# Minibinder mutations against a methylated-DNA--[protein]-cysteine S-methyltransferase

The target was methylated-DNA--[protein]-cysteine S-methyltransferase from Gammaproteobacteria.

Target sequence: MADQSSFDAVFDSPVGKLGIQVQGKILCRLGFLSGRYPLKQAQRTETCKVQRAILCYFDNPLAVPDIDFQLSGTLFQRKVWCALRRIPAGKVMTYGALAERLGTGARAVGNACRRNPVPIIVPCHRVVAQQGLGGFAGDHEGRLTKVKHWLLQAEGVEIRN

Starting binder sequence: SLEEQYEVWLAAFRADKADILENMREDLERDGSEAERERFARDYVLFVRAFIRIWEEIVEANQ

Structure prediction before any mutation:
């Protein structure tokens, strides 16, 4: 788990506490934090702007967030994350379908999604299992599965019908 | 250089492989059926092939 000192801001959202790391104007990390993390006020104008832009997503989930971000990961991970960005709000793909498009295996795609440094902005929540939601952000406890459900519902995706 | 890109590629492959194998181990603890083992083997082979294609693209870009 990321410690609080590694985030530039920690703030409330409809899905619980979010933490962000911002270098210059660039979002480098977004985390879904447990309720025990203390809030942390953004100290820089650039961090405040990123925070506000993320919160605007919750007000208008079908709009593309206007946030500059950086993806730090392996070559394979970045191929997967780039493909995620092409899934529009309100739409989903299965892990299998995305894997087929990328010429790889579904579990390898799932692992890359688990490692996504900037969820919401790179929409890994829009990739689902054939039976149910699948996992989200590597959470074993199910809290982040509830976040995934919320994000999809907010985008107008029907779940389990 | 190509040699430097190879080292980056190899490090990335090893890291992604480790993550994939750890998740496969966890999943097989929950469902170790023959069908699941076959699915994991197929997924792993496809992952390796995709990583090889990434290297081929790097080589082509340096020609």
């Amino acid at each position: 788990m990321a410690d609080q000192s590694s985030f530039d801001a920690v703030f409330d959202s409809p899905v619980g506490k979010l933490g962000i790391q911002v270098q210059g104007k660039i979002l480098c990390r977004l985390g879904f934090l447990s309720g025990r993390y203390p809030l942390k006020q953004a100290q820089r104008t650039e961090t405040c702007k990123v925070q506000r832009a993320i919160l605007c997503y919750f007000d208008n989930p079908l709009a593309v967030p206007d946030i500059d971000f950086q993806l730090s990961g392996t070559l394979f991970q970045r191929k997967v994350w780039c493909a995620l960005r092409r899934i529009p709000a309100g739409k989903v793909m299965t892990y299998g379908a995305l894997a087929e498009r990328l010429g790889t295996g579904a579990r390898a795609v799932g692992n890359a999604c688990r490692r996504n440094p900037v969820p919401i902005i790179v929409p890994c929540h829009r990739v689902v299992a054939q039976q149910g939601l699948g996992g989200f952000a590597g959470d074993h406890e199910g809290r982040l599965t509830k976040v995934k459900h919320w994000l999809l519902q907010a985008e107008g995706v029907e779940i389990r019908n | 250089s190509l040699e430097e890109q190879y080292e980056v590629w190899l490090a990335a492959f090893r890291a992604d492989k480790a993550d994939i194998l750890e998740n496969m181990r966890e999943d097989l603890e929950r469902d170790g059926s023959e069908a699941e083992r076959e699915r994991f083997a197929r997924d792993y082979v496809l992952f390796v092939r995709a990583f090889i294609r990434i290297w081929e693209e790097i080589v082509e870009a340096n020609q």

All structures and mutation effects here came from computer predictions, not from measurements.

## Round 1: I20K

The first mutation replaced isoleucine with lysine in the binder's first helix. The starting design had no reliable placement on the target, so I20 had no contacts to go by. The variant scored below the start, which remained the current lead.

K20 could not be placed reliably either. Charging a hydrophobic position may have cost some packing, within the binder or against the target.

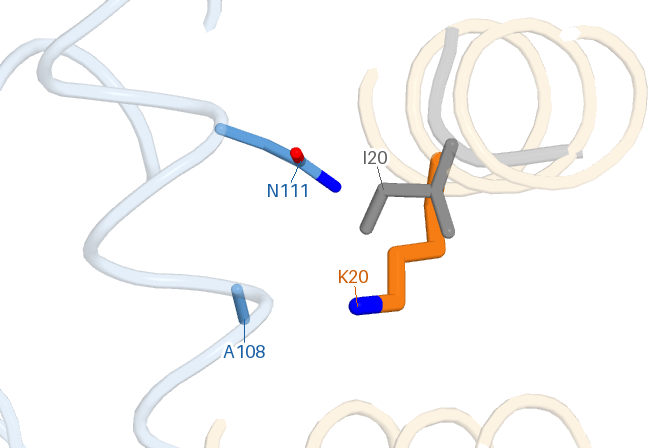
I20K near target A108 and N111, with the old binder laid onto the new pose, the old side chain in gray, the new one in orange and target residues in blue. The close-ups each come from a single predicted structure, whose polar contacts are dashed; the text follows the consensus of the predictions, so the two can differ.

## Round 2: D19Q

Binder D19, one position earlier and also without a known partner, became glutamine. Computed binding went down, and the aspartate stayed.

The pose remained uncertain. Glutamine is both neutral and longer than aspartate, so either charge or reach could have mattered.

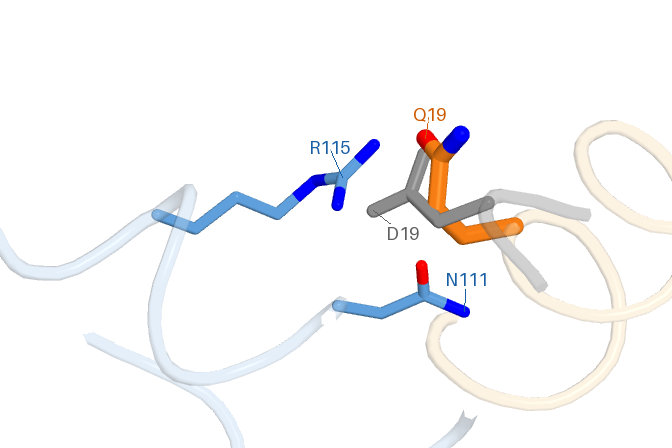
D19Q with target N111 and R115.

## Round 3: D43E

In the binder's second helix, D43, whose contacts were undefined, was exchanged for glutamate. The variant scored about level with the current lead and was not carried forward.

An extra methylene with the same negative charge did nothing to settle how the binder docked.

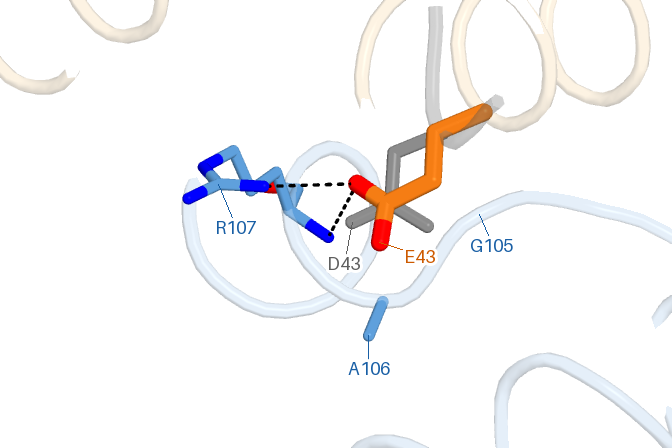
D43E beside target G105, A106 and R107.

## Round 4: R30L

Binder R30, late in the first helix and with no established target contact, became leucine. This was predicted to impair binding, so it was dropped.

A charged side chain had given way to a hydrophobic one, but the complex was too uncertain to show why that hurt.

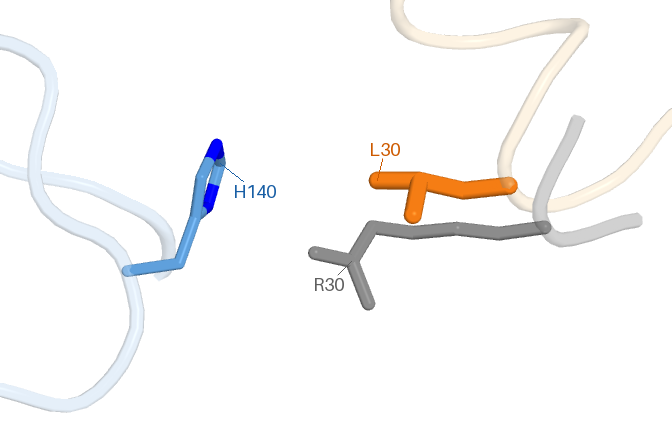
R30L with target H140.

## Round 5: D43Y/I54Q/I58N

Three residues of the binder's second helix, none with assignable contacts, changed together: an aspartate became aromatic and two isoleucines became polar amides. The combination scored below the current lead and was set aside.

No trustworthy pose emerged. Lost hydrophobic packing and asparagine's poor fit in helices were plausible causes, though no single mutation could be blamed.

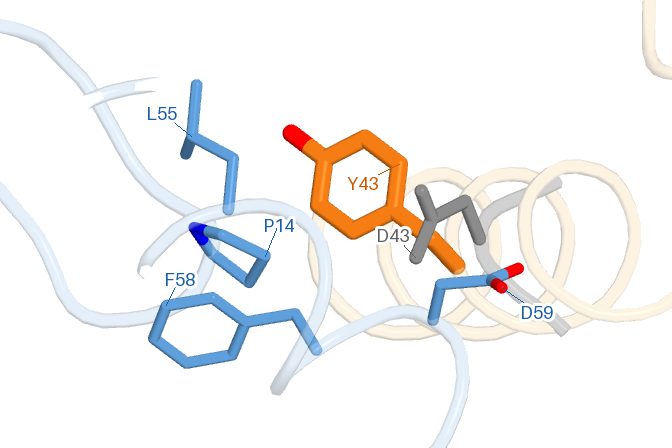
D43Y with target P14, L55, F58 and D59, the old binder laid onto the new pose.

## Round 6: E36F

Phenylalanine replaced binder E36, early in the second helix, where the glutamate's partners were unknown. Computed binding hardly moved, and the current lead stood.

Because the docking was still unresolved, this said little about whether a formed interface would accept a ring in place of the acid.

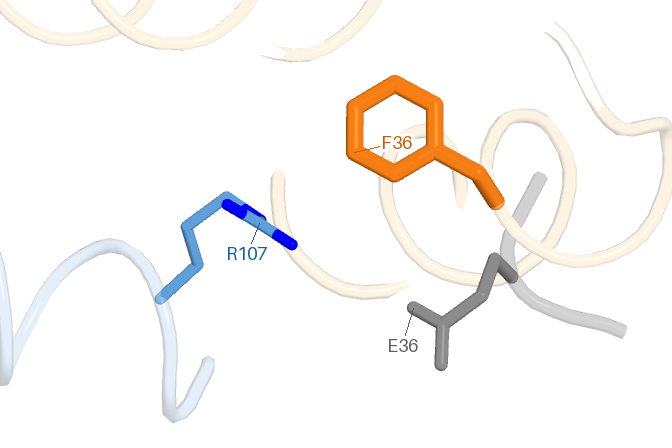
E36F next to target R107.

## Round 7: E26K

This mutation reversed the charge of binder E26, a first-helix residue with no identified partner. The two designs scored about the same, and E26 was retained.

Lysine gained no dependable contact, and neither charge appeared to be preferred.

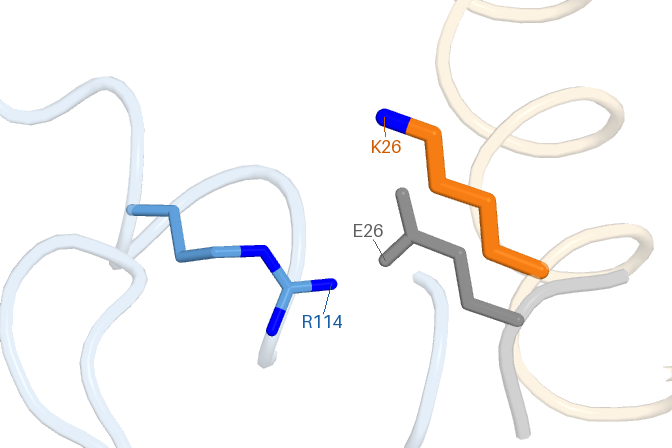
E26K with target R114.

## Round 8: R53W

Binder R53, in the second helix and likewise without defined contacts, became tryptophan. Computed binding fell, leaving the current lead unchanged.

A large ring can bury plenty of surface if it finds a matching site, but no credible pose showed one. The cause of the drop stayed open.

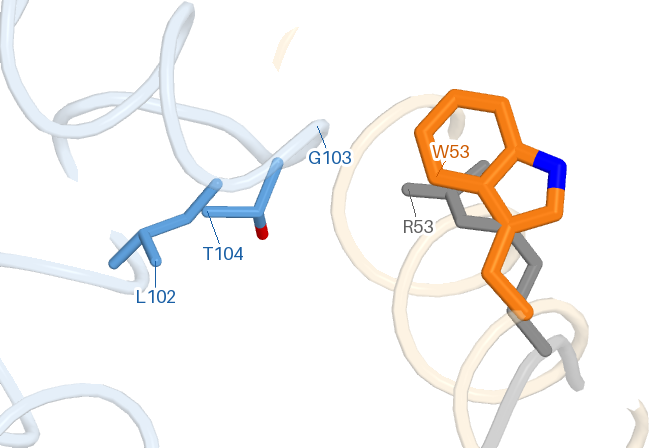
R53W alongside target L102, G103 and T104.

## Round 9: D19E/L46S/F51L

This round lengthened the acid at binder position 19 and, in the second helix, swapped a leucine for serine and a phenylalanine for leucine. What the old residues touched was unknown. The set was predicted to impair binding and was not kept.

The placement stayed ambiguous. Two of the mutations removed hydrophobic bulk, which may have mattered, but their effects could not be separated from that of D19E.

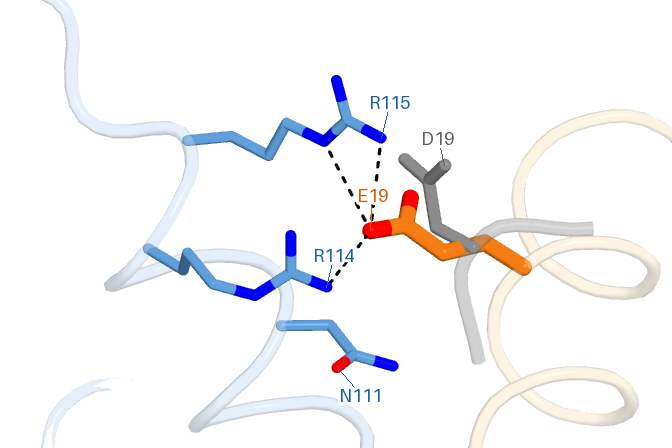
D19E with target N111, R114 and R115.

## Round 10: D16L

Leucine replaced binder D16, a first-helix residue with no settled contacts. The variant scored below the current lead and was discarded.

Leucine is branched like aspartate, but its side chain cannot hydrogen bond. A lost polar interaction was therefore possible, although neither model was firm enough to show one.

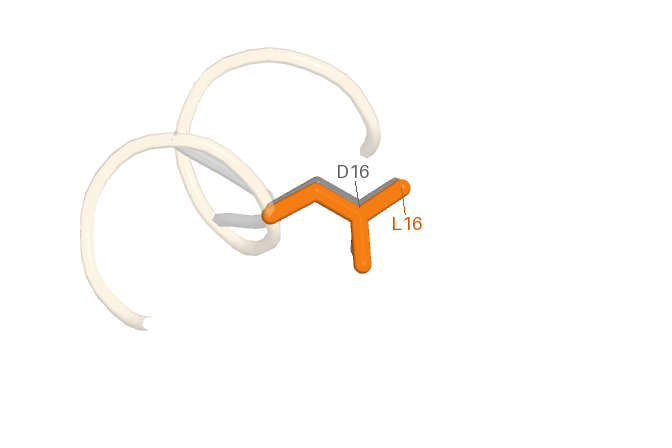
D16L with the old binder laid onto the new pose and no target residue close enough to draw.

## Round 11: W9V/E26W/I54Y

The binder's first helix lost a tryptophan at position 9 and gained one at 26, while I54 in the second helix became tyrosine. None of the original residues had dependable contacts. Computed binding went down, so the starting design remained the current lead.

Redistributing the aromatic bulk produced no clear docking mode, and there were no contacts to explain the result.

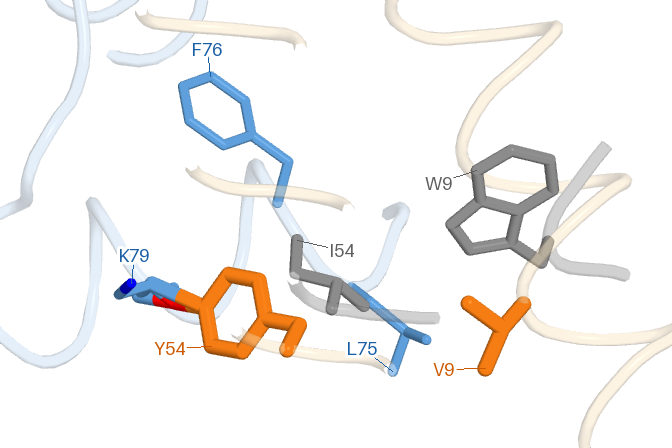
I54Y and W9V with target L75, F76 and K79.

## Round 12: A12D

Binder A12, a small first-helix residue with no assignable partner, became aspartate. The variant scored far above the current lead and took its place.

The binder now had a well-defined pose. D12 rested against target T74 and L75 and hydrogen bonded to the backbone of L75, where the target passes from a loop into a helix. Backbone NH groups at the start of a helix lack their usual partners and suit a carboxylate well. Satisfying one probably provided an anchor that alanine's methyl group could not.

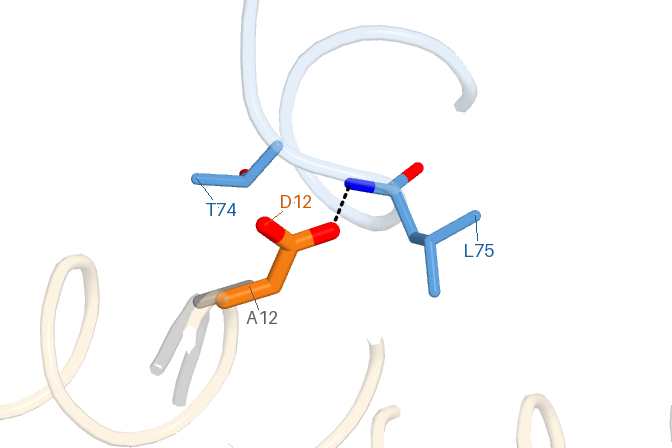
A12D with target T74 and L75.

## Round 13: F51Y

Binder F51, in the second helix, lay against target F76 and was changed to tyrosine. This was predicted to improve binding, and it joined A12D in the current lead.

Y51 kept the aromatic contact with target F76. Its added hydroxyl made no identified hydrogen bond to the target, so the contacts did not explain the gain.

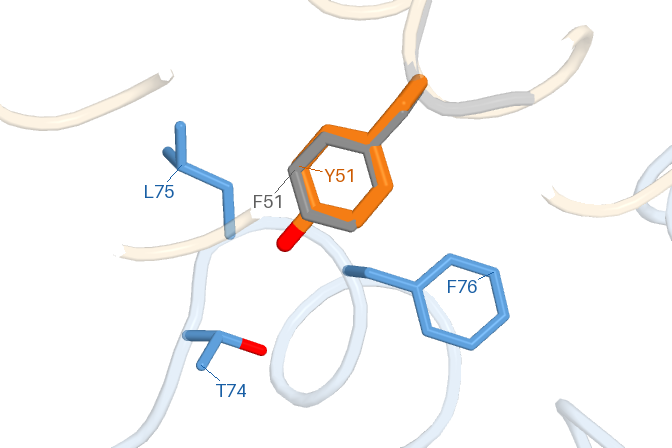
F51Y with target T74, L75 and F76.

## Round 14: D16W/R53Y/E57D

All three binder residues changed here touched the target. D16 hydrogen bonded to target T74 and sat against T74 and F76, R53 contacted target G103 and hydrogen bonded to its backbone, and E57 formed a salt bridge with target K79. Computed binding dropped sharply, and the mutations were rejected.

The variant no longer docked in a defined way. Tryptophan may have crowded the site while losing the bond to target T74, tyrosine may have missed the target backbone, and the shorter aspartate may have fallen short of K79. Their individual shares were unknown, although D16L had also been unfavorable on its own in the starting design.

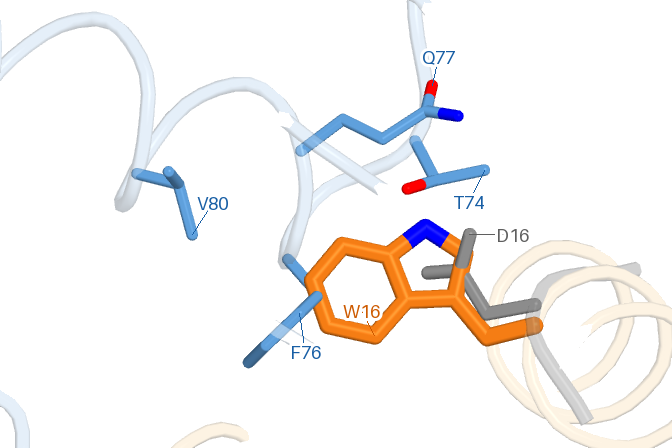
D16W with target T74, F76, Q77 and V80, the variant laid onto the earlier design's pose.

## Round 15: N23T/R39S/F40A

Binder N23, in the first helix, hydrogen bonded to target N111. In the second helix, R39 sat close to the similarly charged target R107, and F40 made no consistent target contact. With all three mutated, computed binding went up, and the variant became the current lead.

T23 preserved the hydrogen bond to target N111, S39 formed one with target R107, and A40 just grazed that arginine. Elsewhere, hydrogen bonds appeared from the binder's D19 backbone to target N111 and from binder D43 to the backbone of target R107. The one between the binder's L46 backbone and target T104 disappeared.

Trading charge repulsion for a hydrogen bond was a likely contributor, and the smaller side chains may have let the helices settle differently. None of the three was tested alone, so the credit belonged to the set.

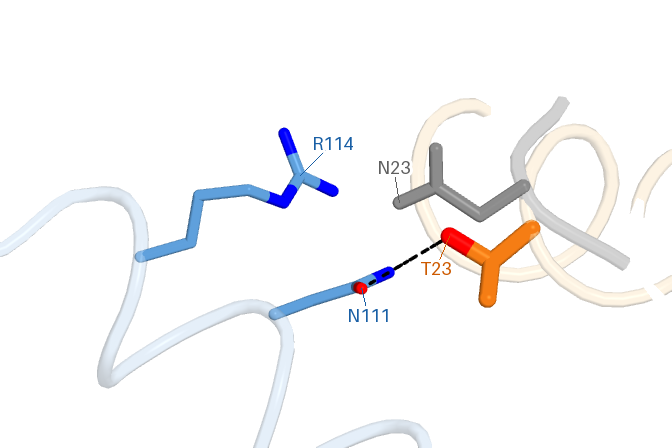
N23T with target N111 and R114.

## Round 16: Y51V

Binder Y51, whose ring leaned on target F76, was cut down to valine. Computed binding was essentially unchanged, and the current lead kept its tyrosine.

V51 only brushed target F76, while binder I20 and T23 picked up packing against target N111. A small shift may have offset the reduced contact. Since valine matched tyrosine, an aromatic ring did not appear essential here, at least in this background.

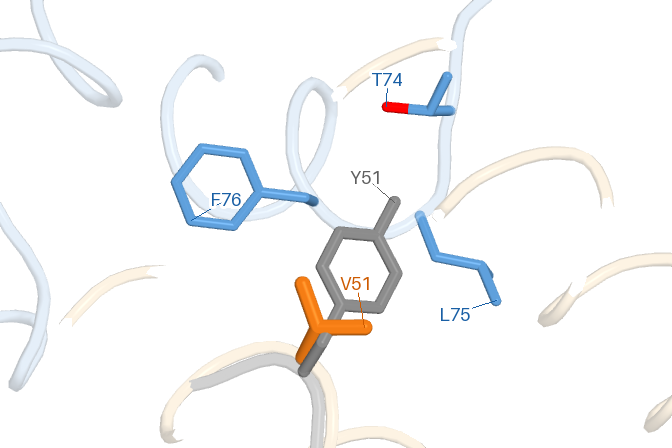
Y51V with target T74, L75 and F76.

## The best design: A12D/N23T/R39S/F40A/F51Y

The best design combined the mutations from rounds 12, 13 and 15. It scored far above the start and had a confidently predicted interface.

Final binder sequence: SLEEQYEVWLADFRADKADILETMREDLERDGSEAERESAARDYVLFVRAYIRIWEEIVEANQ

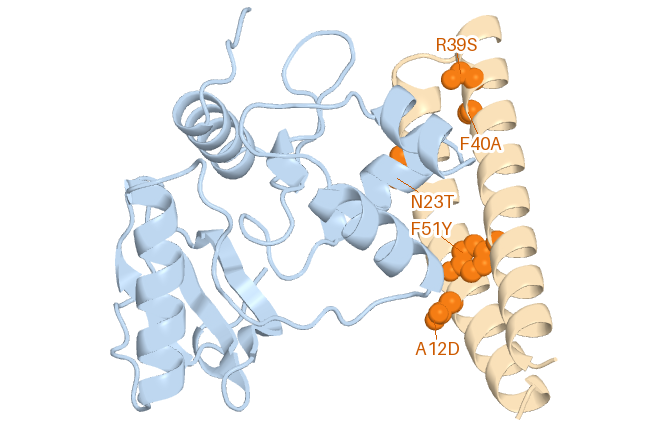
The whole final complex, with the target in pale blue, the binder in pale orange and the side chains that differ from the start as orange spheres.

## What this target wanted from a binder

The predictions most clearly favored aspartate at binder position 12, bonded to the backbone of target L75, with D16 nearby engaging target T74. Beside that anchor lay a hydrophobic patch: binder W9 and I54 covered target L75, while F47, A50, Y51 and I54 gathered around target F76. Binder I20 and F47 extended the packing to target A108, and L46 to target T104 and G105. At position 51, tyrosine scored above phenylalanine, and valine later did about as well as tyrosine.

Around the target's positive charges, the predictions favored acidic or small polar side chains. Binder D27, E36 and D43 formed salt bridges with target R107, and S39 added a hydrogen bond. Binder D19 paired with target R114 and R115, E57 paired with target K79, and T23 hydrogen bonded to target N111. Many of these roles were read from the final model and never tested singly in a well-docked binder.

The predictions argued against lysine at binder position 20, leucine at 30, glutamine at 19 and bulky nonpolar replacements for D16 or R53, though much of that evidence came from uncertain poses. The grouped mutations suggested, more tentatively, avoiding a positive charge next to target R107 and preserving the hydrophobic face of the binder's second helix.